Side-chain requirements of a minibinder designed against a Bacillota transcriptional repressor

The target is a transcriptional repressor from Bacillota, or possibly one domain of it: MKNYDTRQRDLLVAFLEQHPDQLLSVQQIAQALHEQQISLSAVYRNLSQLETKGLIRKSIKSGGRAAYYQYIGTPDCHSHLHMTCTCCGKTFHMNSEHTARLTRAMAELDGFDLDILNTVLYGTCQSCHQK

The starting design is an 86-residue minibinder: HARLVRVGIMEGDEPDQYFFFYPIEADPDSPLKAHIDIMVRRDEDGEIRVRVDTDAYYDSEEDLRIIRRFAREAARRALRLYRRLQ

The site centres on a target helix carrying L40, S41, Y44, R45 and S48, flanked by Y4 and Q8 and by a loop containing R65 to A67. Binder strand residues M10, F19 and F21 lie against the helix, while H35, D37, D53 and D55 form a polar surface facing target Y4, Q8, S41 and R45. Binder loop residues D13 and P15 meet the target loop. All structures and binding outcomes here come from prediction rather than measurement. Each binder mutant is built on and compared with the reference, the best design so far.

The first mutant, F21D with H35Y, scores far below the starting design. No reliable complex emerges. Binder F21 originally rests against target Y44 and R45, and binder H35 against target Y4 and R45. Exchanging a hydrophobic ring for a carboxylate is plausibly costly, although the two mutations cannot be separated.

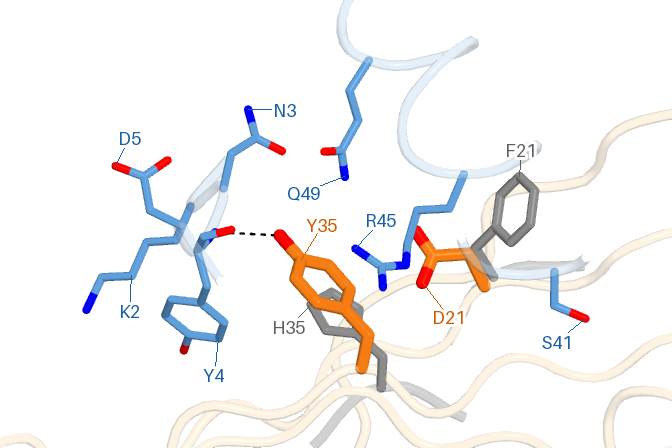
Binder H35Y and F21D near target Y4 and R45, with old side chains gray, new ones orange and target residues blue. The close-ups each come from a single predicted structure, whose polar contacts are dashed; the description keeps to bonds found in a majority of the models.

H35N is predicted to strengthen binding and becomes the reference. The asparagine keeps the main-chain hydrogen bond to target Y4 and adds hydrogen bonds to Y4 and D5, while binder D37 gains one to target S41. A compact amide, able both to donate and to accept, appears to suit this polar corner.

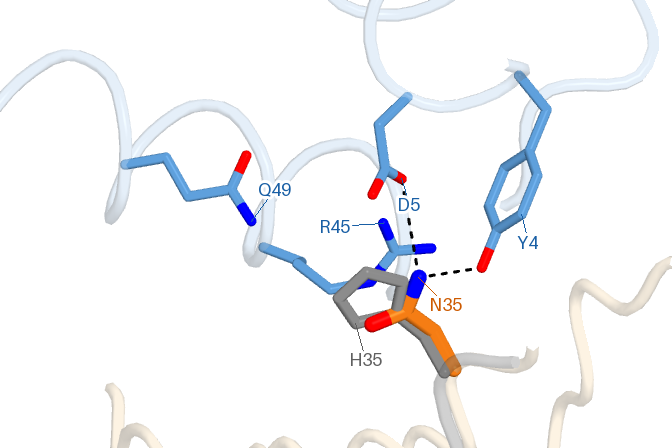
Binder H35N among target Y4, D5, R45 and Q49.

Together, D13M, F19I, K33W and Y57M are predicted to weaken binding greatly. The binder's placement becomes uncertain. Likely costs include the hydrogen bond from binder D13 to the main chain of target A67 and the fit of the F19 ring against target L40, S41 and Y44, but neither is isolated.

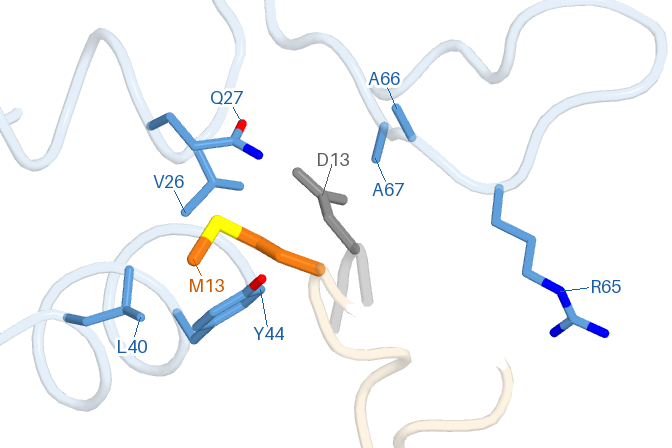
Binder D13M beside target Y44, R65, A66 and A67.

E14T scores below the reference. Binder E14 makes a main-chain hydrogen bond to target R65, which threonine only grazes. The neighbouring binder D13 also loses its hold on target A66 and A67, suggesting that a β-branched residue alters the shape of the binder loop.

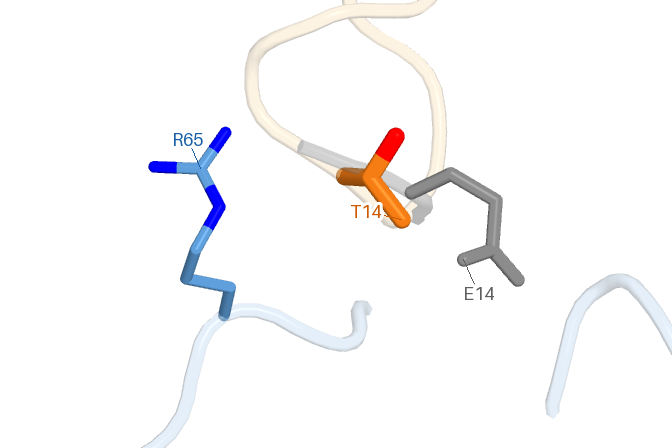
Binder E14T beside target R65.

The double mutant D55S, Y57N scores above the reference and replaces it. Serine gives up the aspartate's salt bridge to target R45 and its main-chain bond to target Y4, but hydrogen-bonds to target Q8 and R45. Binder residue 57 exchanges contact with target M1 for N3 and Y4. Elsewhere, binder N35 and D37 lose hydrogen bonds to target D5 and S41, respectively. Smaller side chains may fit well enough around Y4 to offset these losses, though neither mutation can be credited alone.

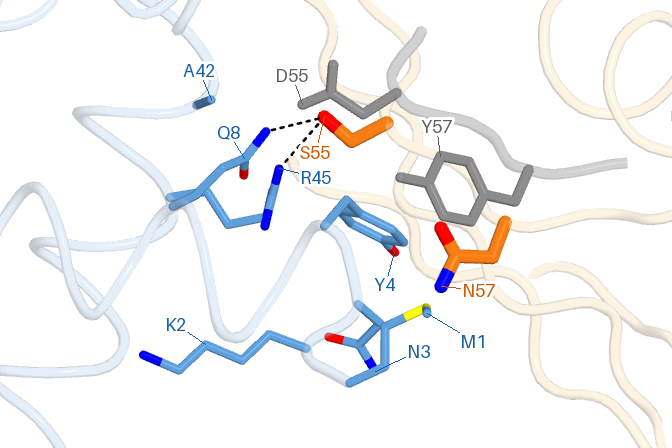
Binder D55S and Y57N with target M1, N3, Y4, Q8 and R45.

E11W with S55Y is predicted to weaken binding sharply. The binder docks differently: tryptophan leans on target R65 without the glutamate's salt bridge, and residue 55 leaves target Y4, Q8 and R45 for S39. Tyrosine may be too large for the space the serine occupies.

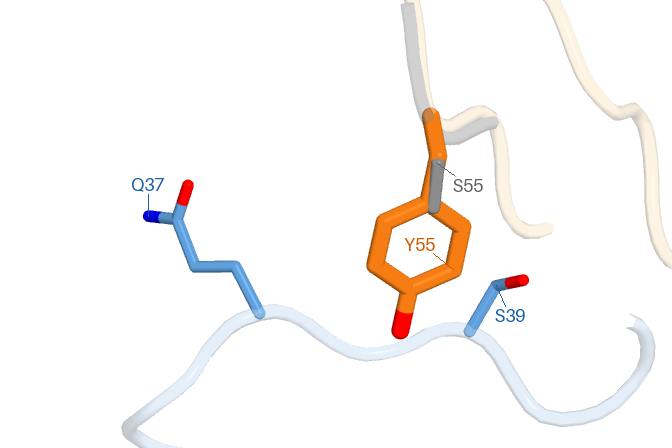
Binder S55Y near target Q37 and S39, with the old binder superposed on the new pose.

The pair E11Q and F19Y scores far below the reference. Glutamine loses the salt bridge to target R65, and the tyrosine keeps target S41 and Y44 but not L40. Binder M10 gains contact with target L47 and Y69, binder D13 leaves target A66 and A67 for Q27, and binder S55 loses its bond to target Q8. Chemically modest mutations can thus rearrange contacts across the interface.

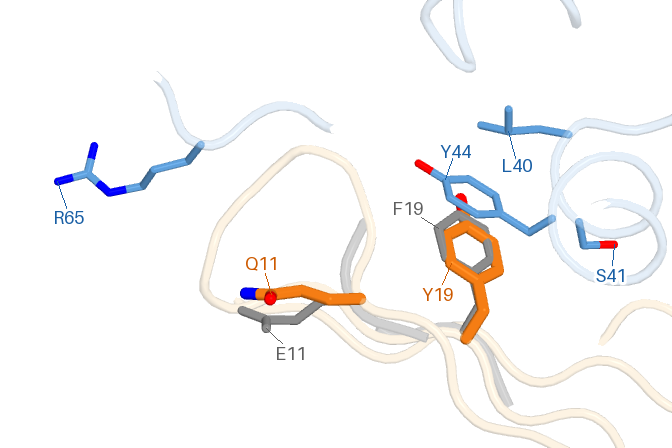
Binder F19Y and E11Q with target L40, S41, Y44 and R65.

For D13L with D53R, the prediction is much weaker binding. No dependable arrangement is found. A leucine side chain cannot hydrogen-bond to target A67, and arginine puts a long cation where binder D53 meets target S39 and bonds to S41. Either change could be responsible.

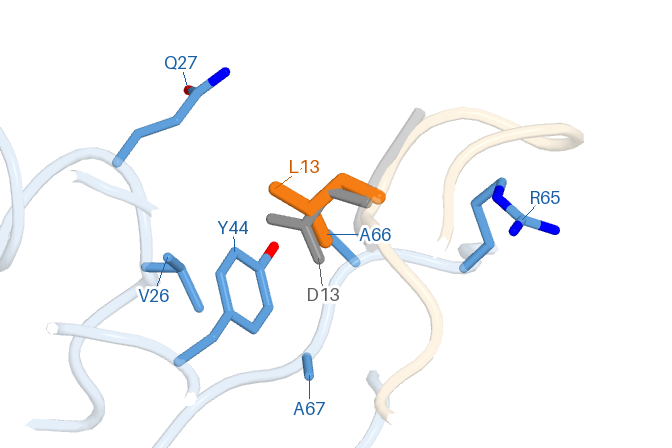
Binder D13L, superposed on the earlier pose, near target Y44, R65, A66 and A67.

V7T with N57S scores about level with the reference and is not retained. Binder position 7 makes no persistent target contact in either form. Serine 57 only brushes target Y4, where asparagine lies against both N3 and Y4, and binder S55 loses its bond to target R45. These contacts appear dispensable here.

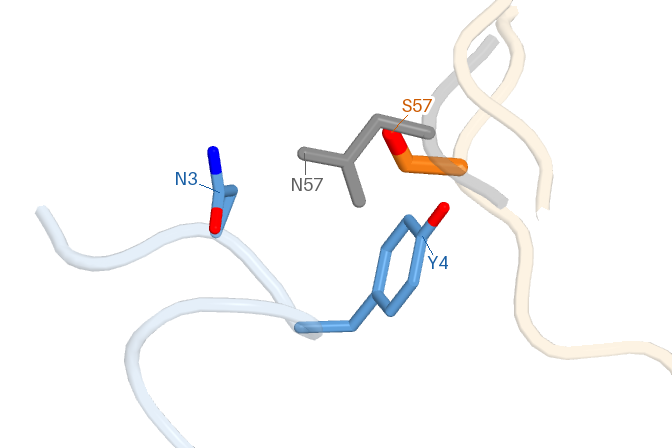
Binder N57S beside target N3 and Y4.

N35D is predicted to strengthen binding and is carried forward. Aspartate, nearly identical in shape to asparagine, preserves the hydrogen bonds to target Y4 and adds a salt bridge to target R45. Although binder S55 loses its bond to that arginine, the complementary charge probably more than compensates.

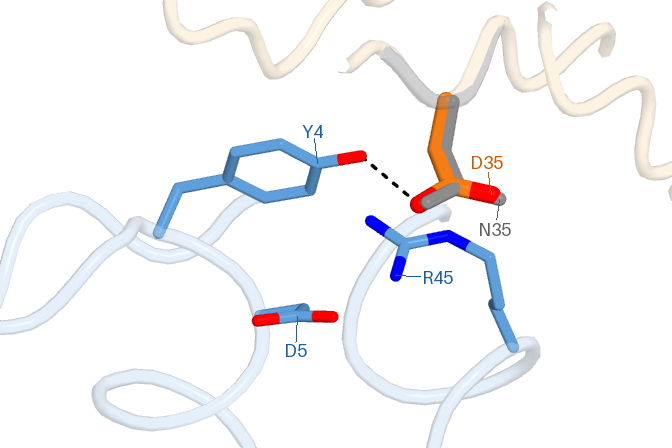
Binder N35D with target Y4, D5 and R45.

F21A scores far below this new reference. Without the ring that covers target Y44 and R45, the binder has no well-defined position. Because alanine adds neither charge nor bulk, this single mutation points to the phenylalanine's broad nonpolar surface as a main support of the interface.

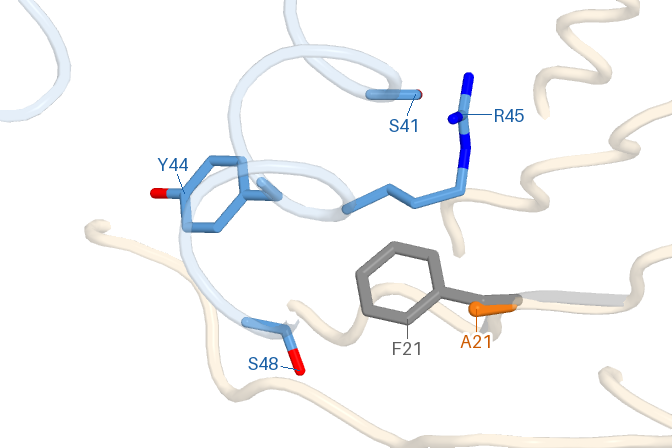
Binder F21A, superposed on the earlier pose, near target S41, Y44, R45 and S48.

I9R is predicted to weaken binding greatly. The isoleucine has no lasting contact with the target and the arginine only skims target Y44, so contacts do not explain the result. A charge at this hydrophobic strand position may disturb the binder's own fold.

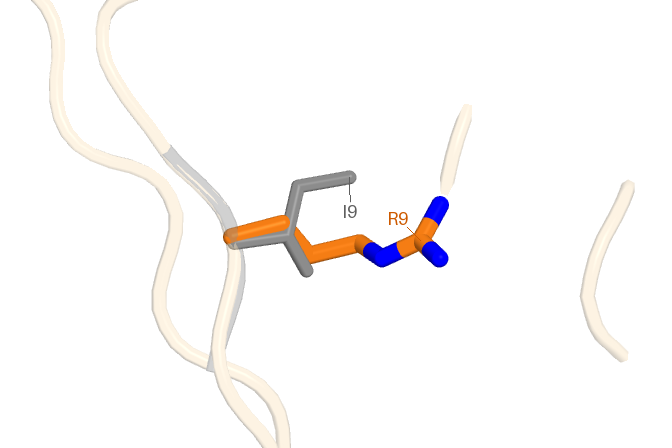
Binder I9R, with the old binder superposed on the new pose and no target residue near enough to draw.

Combining G12M with S55F gives a mutant that scores far below the reference. Its docking is unresolved. Phenylalanine lacks the hydroxyl with which serine can bond to target Q8, and adds bulk beside target Y4, as tyrosine does. Replacing the loop glycine, which scarcely meets target Y44 and R65, may also restrict the backbone.

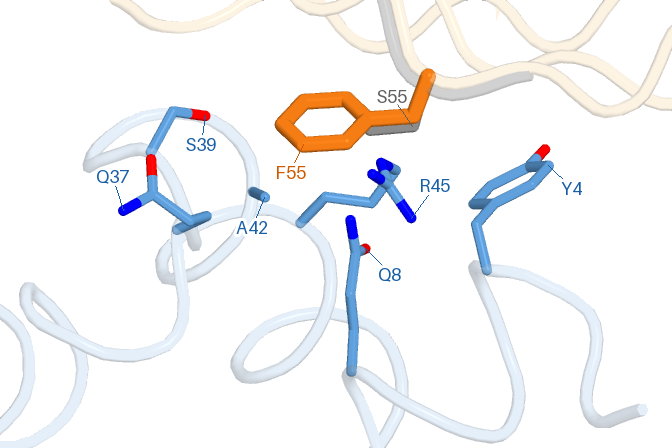
Binder S55F, superposed on the earlier pose, near target Y4, Q8, A42 and R45.

R51K with T54V is predicted to weaken binding severely. The binder adopts another orientation, yet neither position consistently touches the target before or after. The contacts offer no explanation.

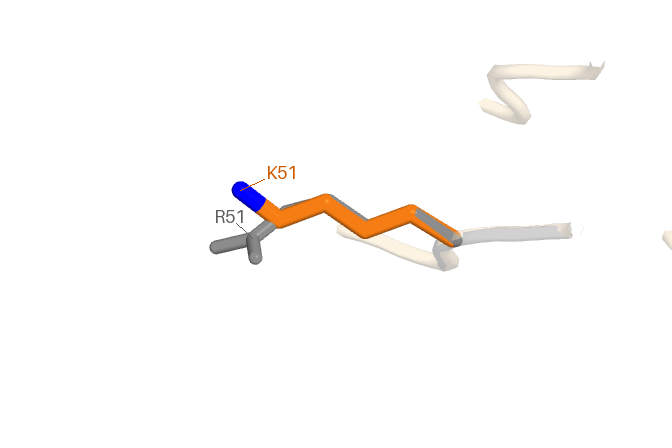
Binder R51K, with the old binder superposed on the new pose and no target residue within drawing range.

The mutant V7T, K33R, M39E, R41F scores above the reference and takes its place. Binder K33 merely rests against target Y4 and D5, whereas arginine forms a salt bridge with D5. Hydrogen bonds also appear from binder D53 to target S39, binder S55 to target R45, and binder N57 to the main chain of target Y4. Since binder T7, E39 and F41 make no sustained target contact, K33R is the most direct explanation, but indirect contributions from the others remain possible.

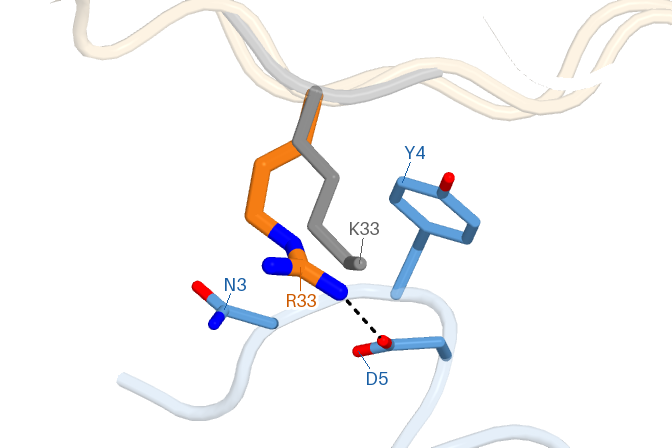
Binder K33R beside target N3, Y4 and D5.

Introducing M10Q, D13E, S55E and N57E together is predicted to weaken binding. Glutamine trades contact with target Y44 and S48 for a hydrogen bond to K58, and the longer acid at position 13 loses target A66 and A67. Binder E55 does form a salt bridge with target R45, and binder E57 keeps its bond to target Y4. However, binder A34 loses its main-chain bond to that tyrosine, and binder D35 approaches the like-charged target D5. The losses seem to outweigh the gains.

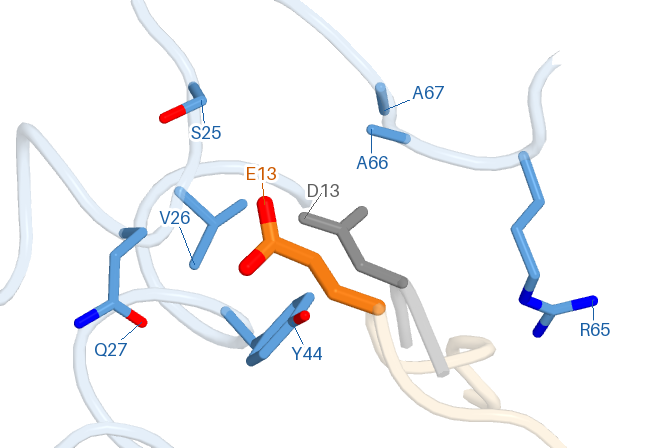
Binder D13E near target Y44, R65, A66 and A67.

R33Y with D35I scores far below the reference. Both new side chains still touch the target, tyrosine at K2 and Y4 and isoleucine at Y4 and R45, but the salt bridges to target D5 and R45 disappear. Binder A34, D53 and S55 also lose hydrogen bonds. Nonpolar contact appears to be a poor substitute for this polar network.

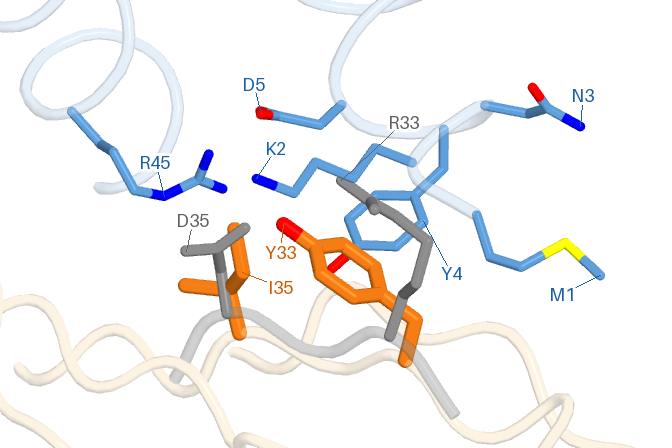
Binder D35I and R33Y with target K2, Y4, D5 and R45.

F21R is predicted to weaken binding sharply. The arginine reaches target D5 to form a salt bridge, but abandons target Y44 and brings positive charge close to target R45. The binder shifts, its M10 moving from target S48 to R45 and its D13 from target A66 and A67 to K58. As with alanine and aspartate here, loss of the ring is a likely cause, perhaps compounded by repulsion.

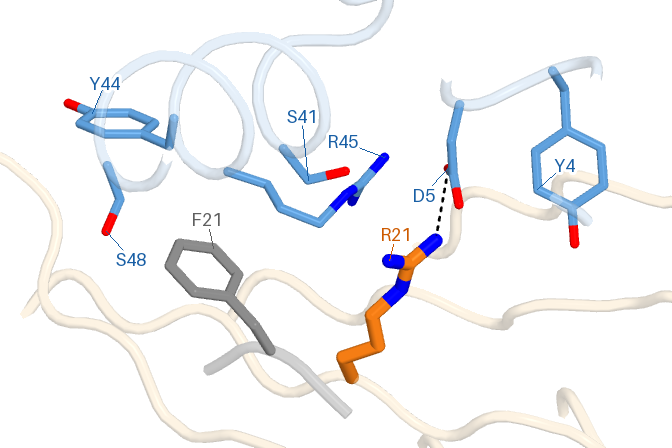
Binder F21R among target D5, Y44, R45 and S48.

M10E leaves predicted binding essentially unchanged, and methionine is kept. Glutamate loses contact with target Y44 but hydrogen-bonds to target S48 and pairs with target K58, while lying near the acidic target E51. The gains and costs may roughly cancel.

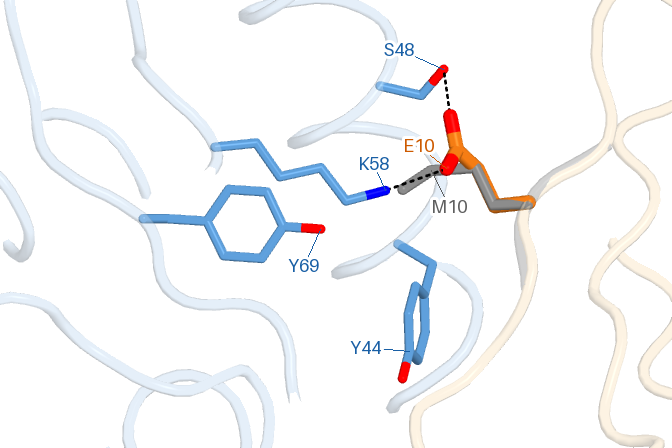
Binder M10E with target Y44, S48, K58 and Y69.

The best design overall carries V7T, K33R, H35D, M39E, R41F, D55S and Y57N. It scores far above the starting design, and its interface is predicted with confidence. Its sequence is: HARLVRTGIMEGDEPDQYFFFYPIEADPDSPLRADIDIEVFRDEDGEIRVRVDTSANYDSEEDLRIIRRFAREAARRALRLYRRLQ

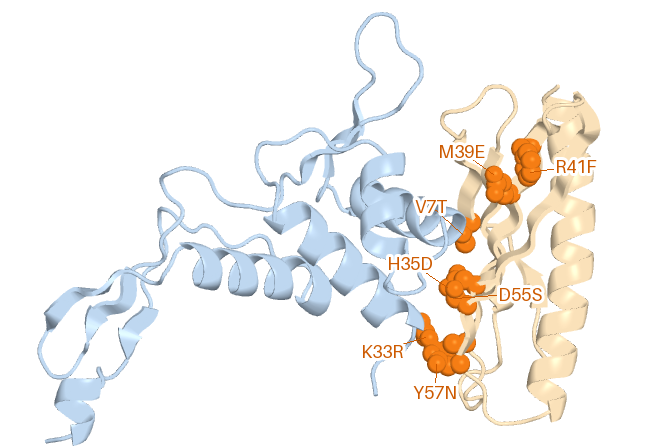
The final complex, with the target pale blue, the binder pale orange and side chains that differ from the start as orange spheres.

Against this target, the predictions favor an aromatic centre beside a network of short polar side chains. Binder F21 covers target Y44 and R45, and every replacement tried scores far lower. Binder F19 covers target L40, S41 and Y44 and seems worth keeping, although it is changed only alongside other positions. Around target Y4 and R45, binder position 35 favors aspartate over asparagine, and asparagine over histidine. It is supported by binder D37 facing target R45, binder D53 facing target S39 and S41, and binder R33 facing target D5. Serine at binder position 55 and asparagine at 57 are favored as a pair. At the other flank, the favored binder loop retains G12, D13 and E14, with the aspartate reaching the main chain of target A67.

Binder positions 10 and 57 appear more tolerant, accepting glutamate and serine, respectively. The predictions argue against removing the ring at position 21, placing arginine at 9 or placing threonine at 14. With less certainty, because the evidence comes from combined mutations, they also disfavor aromatic bulk at 55, hydrophobic residues at 33 and 35, and loss of the acids at 11, 13 and 53.